Scientist: The surface this minibinder covers is a patch of loops on a leucine-rich repeat domain-containing protein from Triparma, where aromatic and sulfur-containing side chains lie among charged ones.

The target sequence is: MRQVTKVVFLLNITKFGDCACMYAVNLVVVDIPEGITIIGGASFAGCSSLKEIKFPKSLTSIGSNSFDFCSSLEKVDLLHTNVRVLDGRAFRECTSLREMKVPDSLQEFGTDVFYNCSKLVPSDIDKKDNEAVVAYLRSIQ

The starting binder, 91 residues long, is: GSISFKELVRRLEDIVRTSESWDEKERRALELFKKFPDIDIDEVIEGVKGDEAMYNAFLNLKNATDQPPEEYRKALEFKIFFYVLKRVKNQ

Predicted structure:
Amino acid sequence: MRQVTKVVFLLNITKFGDCACMYAVNLVVVDIPEGITIIGGASFAGCSSLKEIKFPKSLTSIGSNSFDFCSSLEKVDLLHTNVRVLDGRAFRECTSLREMKVPDSLQEFGTDVFYNCSKLVPSDIDKKDNEAVVAYLRSIQ
Amino acid sequence: GSISFKELVRRLEDIVRTSESWDEKERRALELFKKFPDIDIDEVIEGVKGDEAMYNAFLNLKNATDQPPEEYRKALEFKIFFYVLKRVKNQ
């Protein structure tokens, strides 16, 4: 598991490719190396066992559906990153996600970024309203 | 039944263009995939080879020998669907 993740990151690329780890159902921990600026669309979609991921400071955008159906993912820490964009459905169906830290640079959203993140925000916050979700997250971090 | 990859892509592109919501796109694509249980992954790989990221993603799927059949099929369908979403966006 850990060896596969390290092999991918040794390619010295700036974009983690579209669909690269899609449905890698045995992937539990990922450490995305410094220098990656873009996590490509659907790159970890369906990684149902993914529990822990570390993001590099260089990261500026998270592509559409990147963590779609990452149902075991519990925490996401983007506070130290330069992320400006969370594209559509990036964390849709992250049903175990209970803690997310966001950077001041975050300002652009696709549709339904946090749809069905049932543990992330109180039930009175509309999970289809990305700005309401992020305002809440900033208020408690 | 069977369907060529080129024709499958064409039908999925129509679904993407004619569906207003993500839920509708996804639902209609799943209905289409149910009609074609025998998708030739080698034909898919050849058909997407102009997109290096997708080409590598399908090669990795073909070479993943320990996937349960149901997880393999889900991955195949979603990778094809995502490839089509990219094509429509880039037109």

How do the two meet?

Colleague: Every structure and outcome here is computed, with nothing measured at the bench. The binder's helix 5 lies across the target's Cys19, Met22, Tyr23, Gly41 and Ala42, and its Lys86 forms a salt bridge with target Asp18. Helix 4 also covers Cys19, while binder Gln67, in a loop, hydrogen-bonds to the backbone of Tyr23. Helix 2 meets the target's Arg89 and Arg92.

Scientist: Taking that as the working design, what does the edit Glu26Arg in the binder's helix 2 do?

Colleague: The mutant ranks lower. Glu26 forms a salt bridge with target Arg92, and with arginine there the binder cannot be placed reliably. The likely cause is that an attraction between opposite charges becomes a repulsion between positive ones.

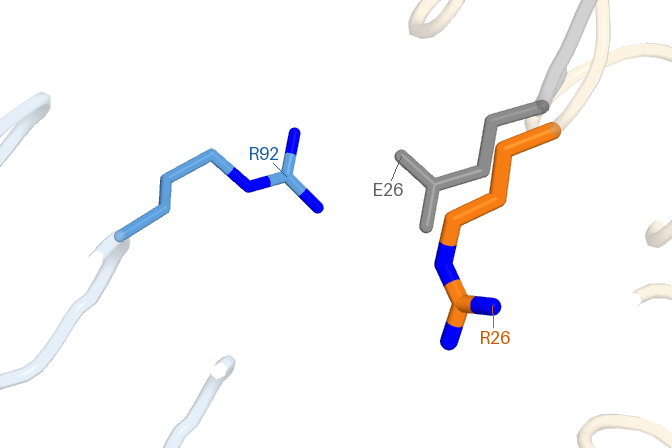
Glu26Arg is shown with target Arg92, the old side chain in gray, the new in orange and the target in blue. Dashes in these pictures mark polar contacts in a single prediction; the text follows the consensus of the predictions, so the two can differ.

Scientist: What about Phe78Asn, in helix 5?

Colleague: It is a poorer predicted binder. Phe78 rests against target Met22 and Tyr23, whereas the mutant's position on the target is uncertain. Asparagine's amide needs hydrogen-bond partners, which these largely nonpolar side chains may fail to supply.

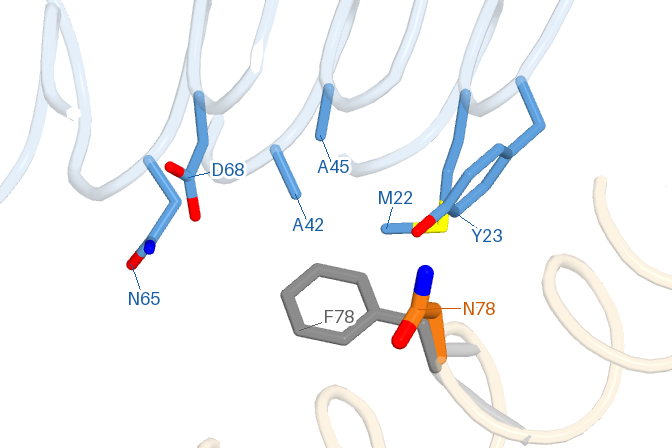
Phe78Asn is laid onto the earlier design's pose, with target residues including Met22 and Tyr23.

Scientist: And Ala75Asp, on the same helix?

Colleague: That scores below the working design. Ala75 sets its methyl group against target Tyr23, and aspartate leaves no dependable arrangement to inspect. A carboxylate pressed against an aromatic ring would probably shed water with little in return.

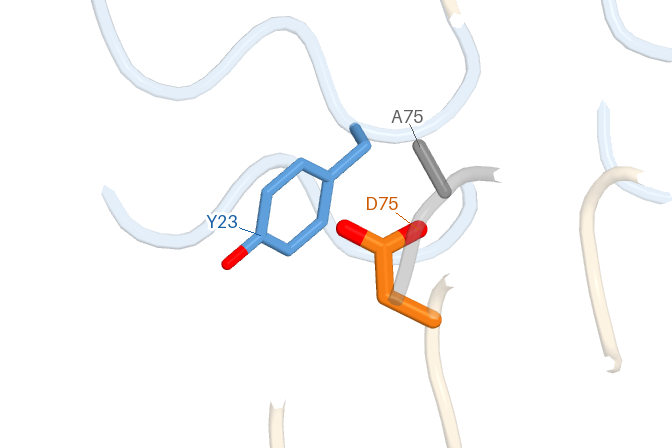
Ala75Asp is shown with target Tyr23.

Scientist: How does Lys74Arg fare next door?

Colleague: It is predicted to bind worse. Lys74 also lies against target Tyr23, and the prediction for the mutant is too unsure to assign contacts. Both residues are positive, so shape may matter here, with arginine's broad, flat end fitting less well than lysine's slender chain.

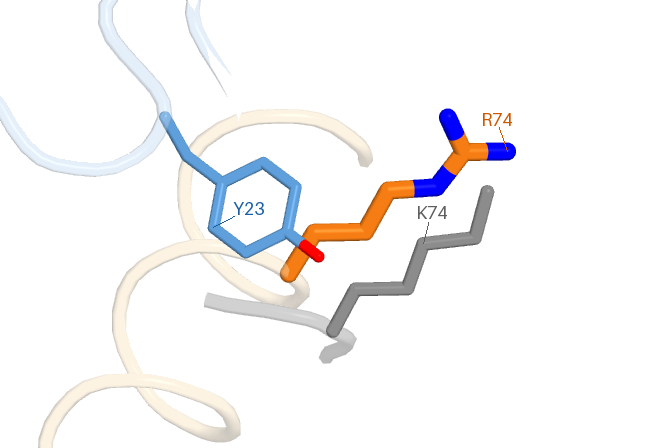
Lys74Arg appears alongside target Tyr23.

Scientist: What happens with Asp23Glu, in helix 2?

Colleague: The modelled interface improves, and this mutant becomes the working design. Asp23 has no consistent contact with the target, while the longer Glu23 comes near target Asp112. Two negative charges close together hardly explain a gain. Binder Trp22 does pick up a contact with target Asn65, so the benefit may be indirect.

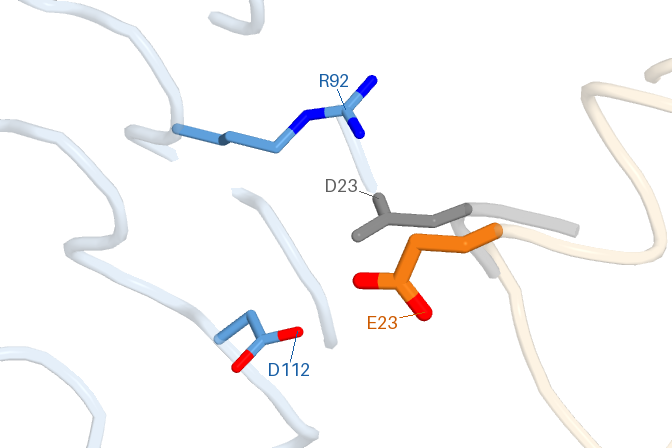
Asp23Glu is shown with target Arg92 and Asp112.

Scientist: With Glu23 in place, what does Phe78Val give?

Colleague: A far poorer predicted binder. Where phenylalanine lies on target Met22 and Tyr23, valine yields no trustworthy placement. Being hydrophobic is evidently not enough. Valine branches close to the backbone, which may suit neither the helix nor the space against the target.

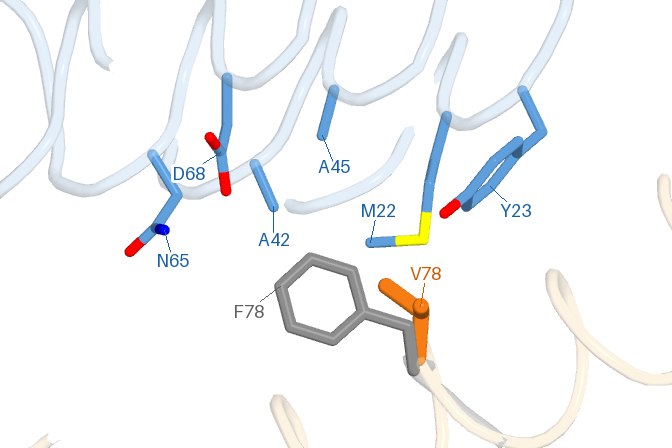
Phe78Val is overlaid on the earlier pose, with target Met22, Tyr23 and Ala42 among the residues drawn.

Scientist: Further along helix 5, how about Phe82Arg?

Colleague: It ranks far lower. Phe82 covers target Cys19, Gly41 and Ala42, small residues that let a flat ring come close. The mutant has no well-defined position, plausibly because that spot offers little to compensate for burying a charge.

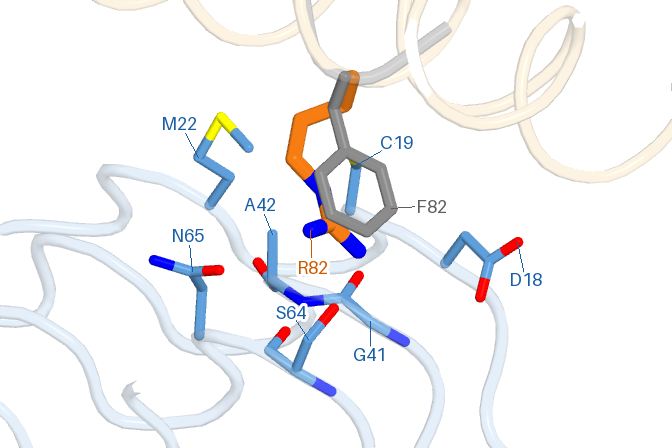
Phe82Arg is laid onto the earlier pose, with target residues including Cys19, Gly41 and Ala42.

Scientist: And Ala57Arg, in helix 4?

Colleague: The modelled interface deteriorates sharply. Ala57 sits directly against target Cys19, and with arginine it is unclear where the binder goes. A space that suits a methyl group probably cannot hold such a long, charged side chain.

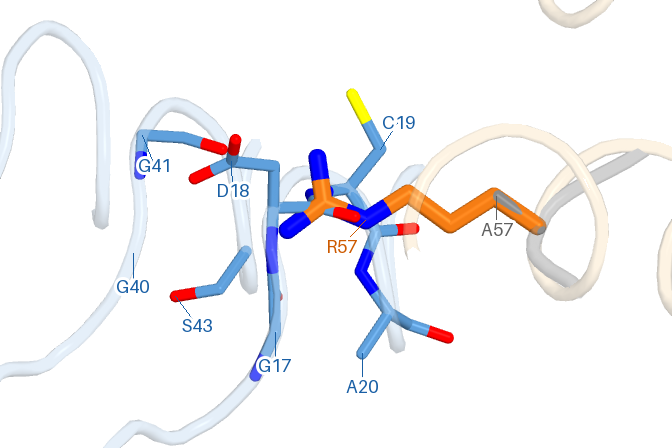
Ala57Arg is superimposed on the earlier pose, with target residues including Asp18, Cys19 and Gly41.

Scientist: What does Ala53Tyr do, one helical turn away?

Colleague: That mutant scores far below the working design. Ala53 only grazes target Asp18, yet tyrosine leaves the whole placement in doubt. A light contact need not mean spare room, and the ring may crowd the target's loop.

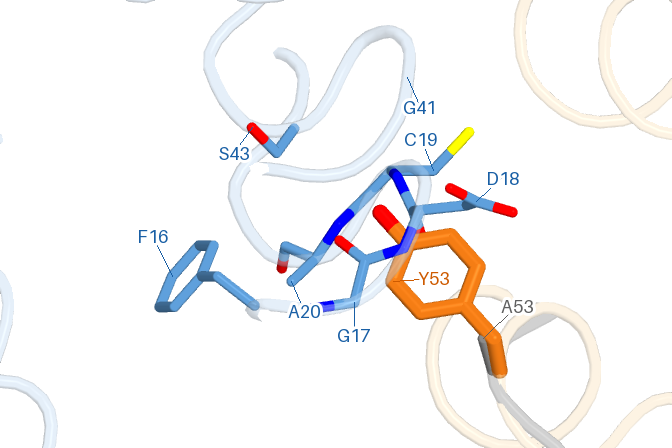
Ala53Tyr is laid onto the earlier pose, with target residues including Gly17, Asp18 and Cys19.

Scientist: Back in helix 2, how does Trp22Tyr compare?

Colleague: It is predicted to bind better, and the edit is carried forward. Trp22 leans on target Asn65 and Arg89. Tyr22 stays against Arg89 and makes a hydrogen bond to Asn65. The gain plausibly comes from keeping an aromatic ring beside the arginine while giving the asparagine a polar partner.

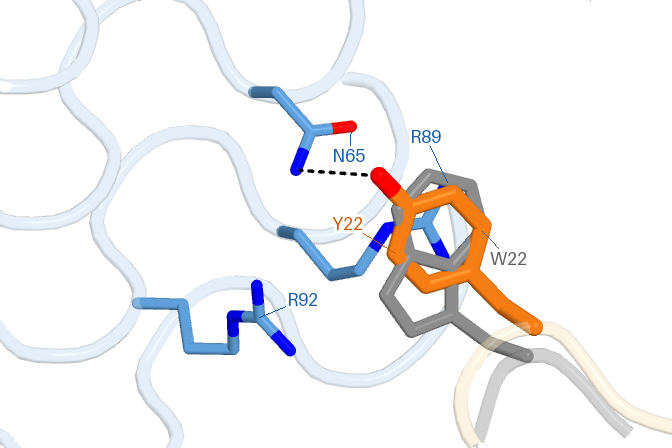
Trp22Tyr is shown with target Asn65, Arg89 and Arg92.

Scientist: What about Ala53Asp?

Colleague: It ranks higher and becomes the working design. In place of alanine's faint touch on target Asp18, Asp53 forms a salt bridge with target Lys15, fits against Gly17 and Asp18, and hydrogen-bonds to the backbone of Asp18. It also comes near that residue's negative charge, but the new interactions appear to outweigh the repulsion. A short acid seems to suit this site in a way that bulky tyrosine does not.

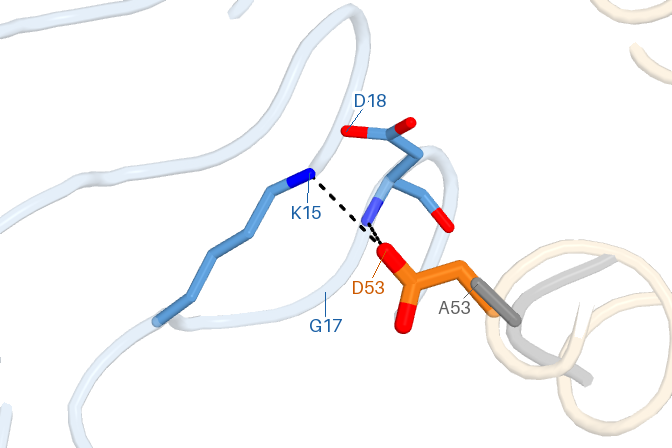
Ala53Asp appears with target Lys15, Gly17 and Asp18.

Scientist: How does Lys79Met, in helix 5, turn out?

Colleague: It scores below the working design. Lys79 lies against target Met22 and hydrogen-bonds to its backbone. Methionine contacts both Cys19 and Met22 on the target, but its side chain cannot donate that bond, and the added nonpolar contact apparently fails to compensate.

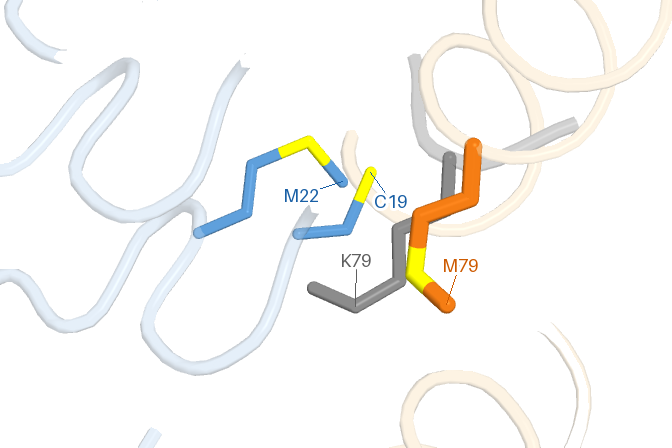
Lys79Met is shown with target Cys19 and Met22.

Scientist: And Glu23Ile?

Colleague: The ranking is about the same, so Glu23 stays. Isoleucine removes the negative charge near target Asp112 and only brushes target Arg92. That suggests the glutamate's charge is neither a major burden nor a requirement in this design.

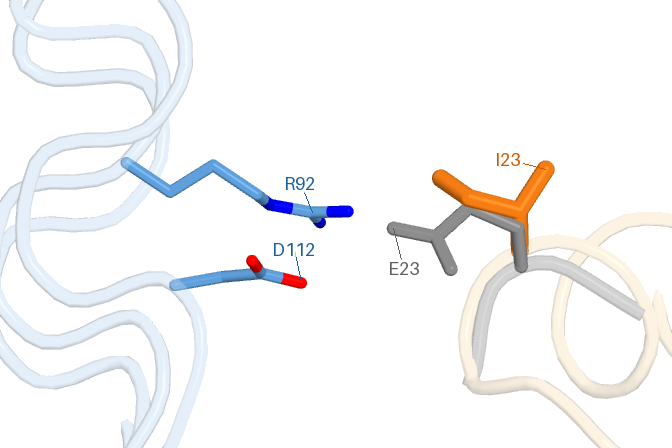
Glu23Ile is drawn with target Arg92 and Asp112.

Scientist: What comes of Ala57Lys?

Colleague: It is predicted to bind far worse. Alanine's contact with target Cys19 gives way to a complex with no clear arrangement. Lysine is slimmer than arginine yet also fares badly, which supports the idea that this spot tolerates length or positive charge poorly.

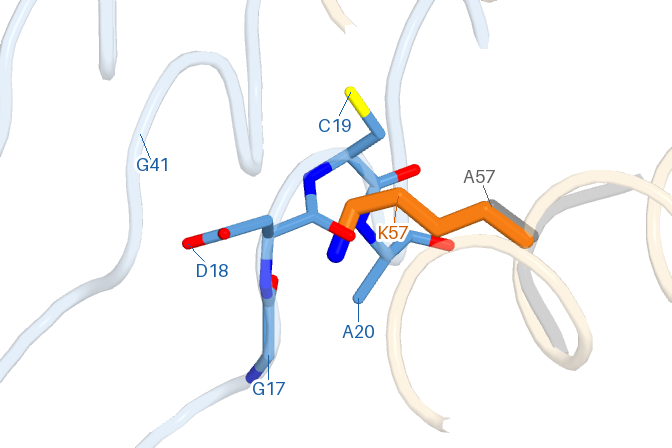
Ala57Lys is overlaid on the earlier pose, with target residues including Asp18, Cys19 and Ala20.

Scientist: What does Ala75Ser do?

Colleague: The modelled interface deteriorates greatly. Ala75 sits against target Tyr23, but the mutant binder adopts a different pose, in which Ser75 just skims target Phe69. Serine adds only a hydroxyl, so, taken with the aspartate result, polarity looks poorly tolerated at this point on the ring.

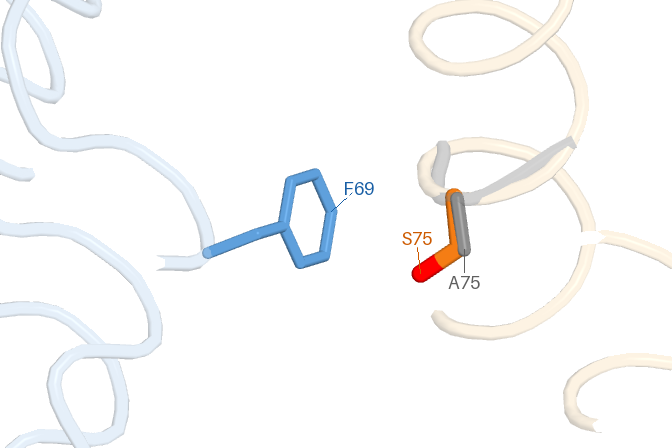
Ala75Ser is shown with target Phe69, the old binder laid onto the new pose.

Scientist: And Lys79Ser?

Colleague: It scores about level with the working design, which keeps Lys79. Serine touches target Cys19 in place of lysine's contact and backbone hydrogen bond with Met22, and binder Tyr22 loses a contact with target Arg92. The hydrogen bond therefore seems dispensable, and its loss alone cannot account for the methionine result. The contacts do not explain why serine is tolerated better.

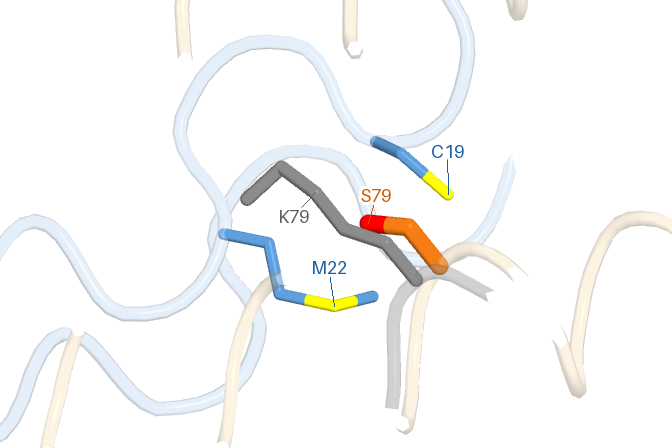
Lys79Ser appears with target Cys19 and Met22.

Scientist: How does Phe78Gly fare?

Colleague: It is a better predicted binder, and the working design takes on the edit. The ring's contacts with target Met22 and Tyr23 shrink to a slight touch on Met22, while binder Lys79 gains a hydrogen bond to the backbone of target Cys19. Glycine usually destabilizes helices, but having no side chain may let this one settle against the target in a way that asparagine and valine do not. Those two edits belong to earlier working designs, so the comparison is imperfect.

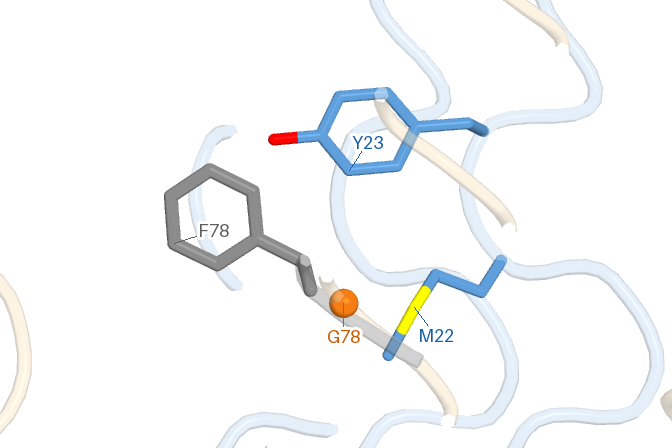
Phe78Gly is shown with target Met22 and Tyr23.

Scientist: What about Lys74Gln?

Colleague: That mutant ranks lower. Glutamine still lies against target Tyr23, as lysine does, but binder Glu71 loses its contact with target Val25, and binder Lys79 its hydrogen bond to the backbone of target Cys19. Since arginine also falls short, lysine's particular mix of shape and charge may help to position helix 5.

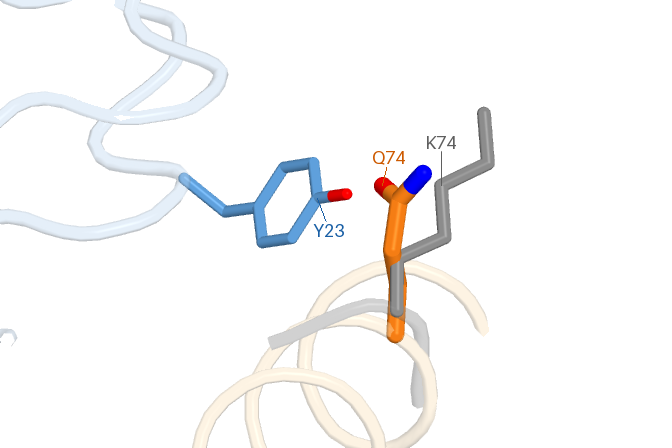
Lys74Gln is drawn with target Tyr23.

Scientist: And Glu23Asp, which restores the starting residue?

Colleague: Predicted binding is essentially unchanged, and Glu23 is kept. Aspartate trades the proximity to target Asp112 for a salt bridge with target Arg92, which looks favorable but brings no clear gain. Glutamate's earlier advantage may depend on its surroundings, such as having tryptophan at binder position 22.

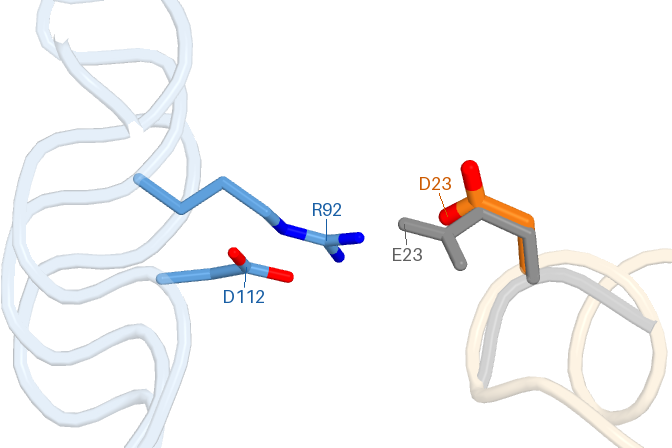
Glu23Asp is shown with target Arg92 and Asp112.

Scientist: Which design comes out best overall?

Colleague: The one carrying Trp22Tyr/Asp23Glu/Ala53Asp/Phe78Gly. It ranks far higher than the start, and its interface is predicted with confidence.

Its sequence is: GSISFKELVRRLEDIVRTSESYEEKERRALELFKKFPDIDIDEVIEGVKGDEDMYNAFLNLKNATDQPPEEYRKALEGKIFFYVLKRVKNQ

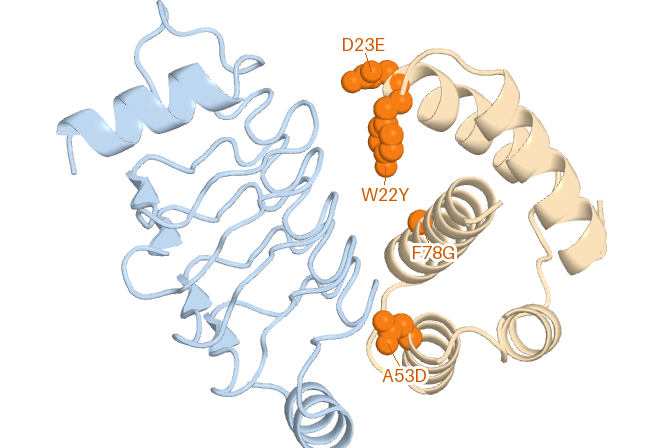
The whole final complex is shown with the target in pale blue, the binder in pale orange and the side chains that differ from the start as orange spheres.

Scientist: So what does this target want from a binder?

Colleague: The predictions favor a close, largely nonpolar fit over the target's Cys19, Met22 and Tyr23. On the binder, that means alanine at 57 and 75, phenylalanine at 82 and lysine at 74, with glycine the preferred residue among those tried at 78. Around that center they favor matched polar partners: binder Asp53 for target Lys15 and the backbone of Asp18, binder Tyr22 for target Asn65 and Arg89, and binder Glu26 for target Arg92. The binder's Met54, Gln67 and Lys86 keep their contacts, though no edit tests them. Its position 23 accepts glutamate, aspartate or isoleucine in the later designs, and serine matches lysine at 79, at least with Phe78 present.

What the predictions disfavor in the binder is a long, positive side chain at 26, 57 or 82, a bulky ring at 53, and even a small polar residue at 75. They also count against arginine or glutamine at 74, asparagine or valine at 78, and methionine at 79.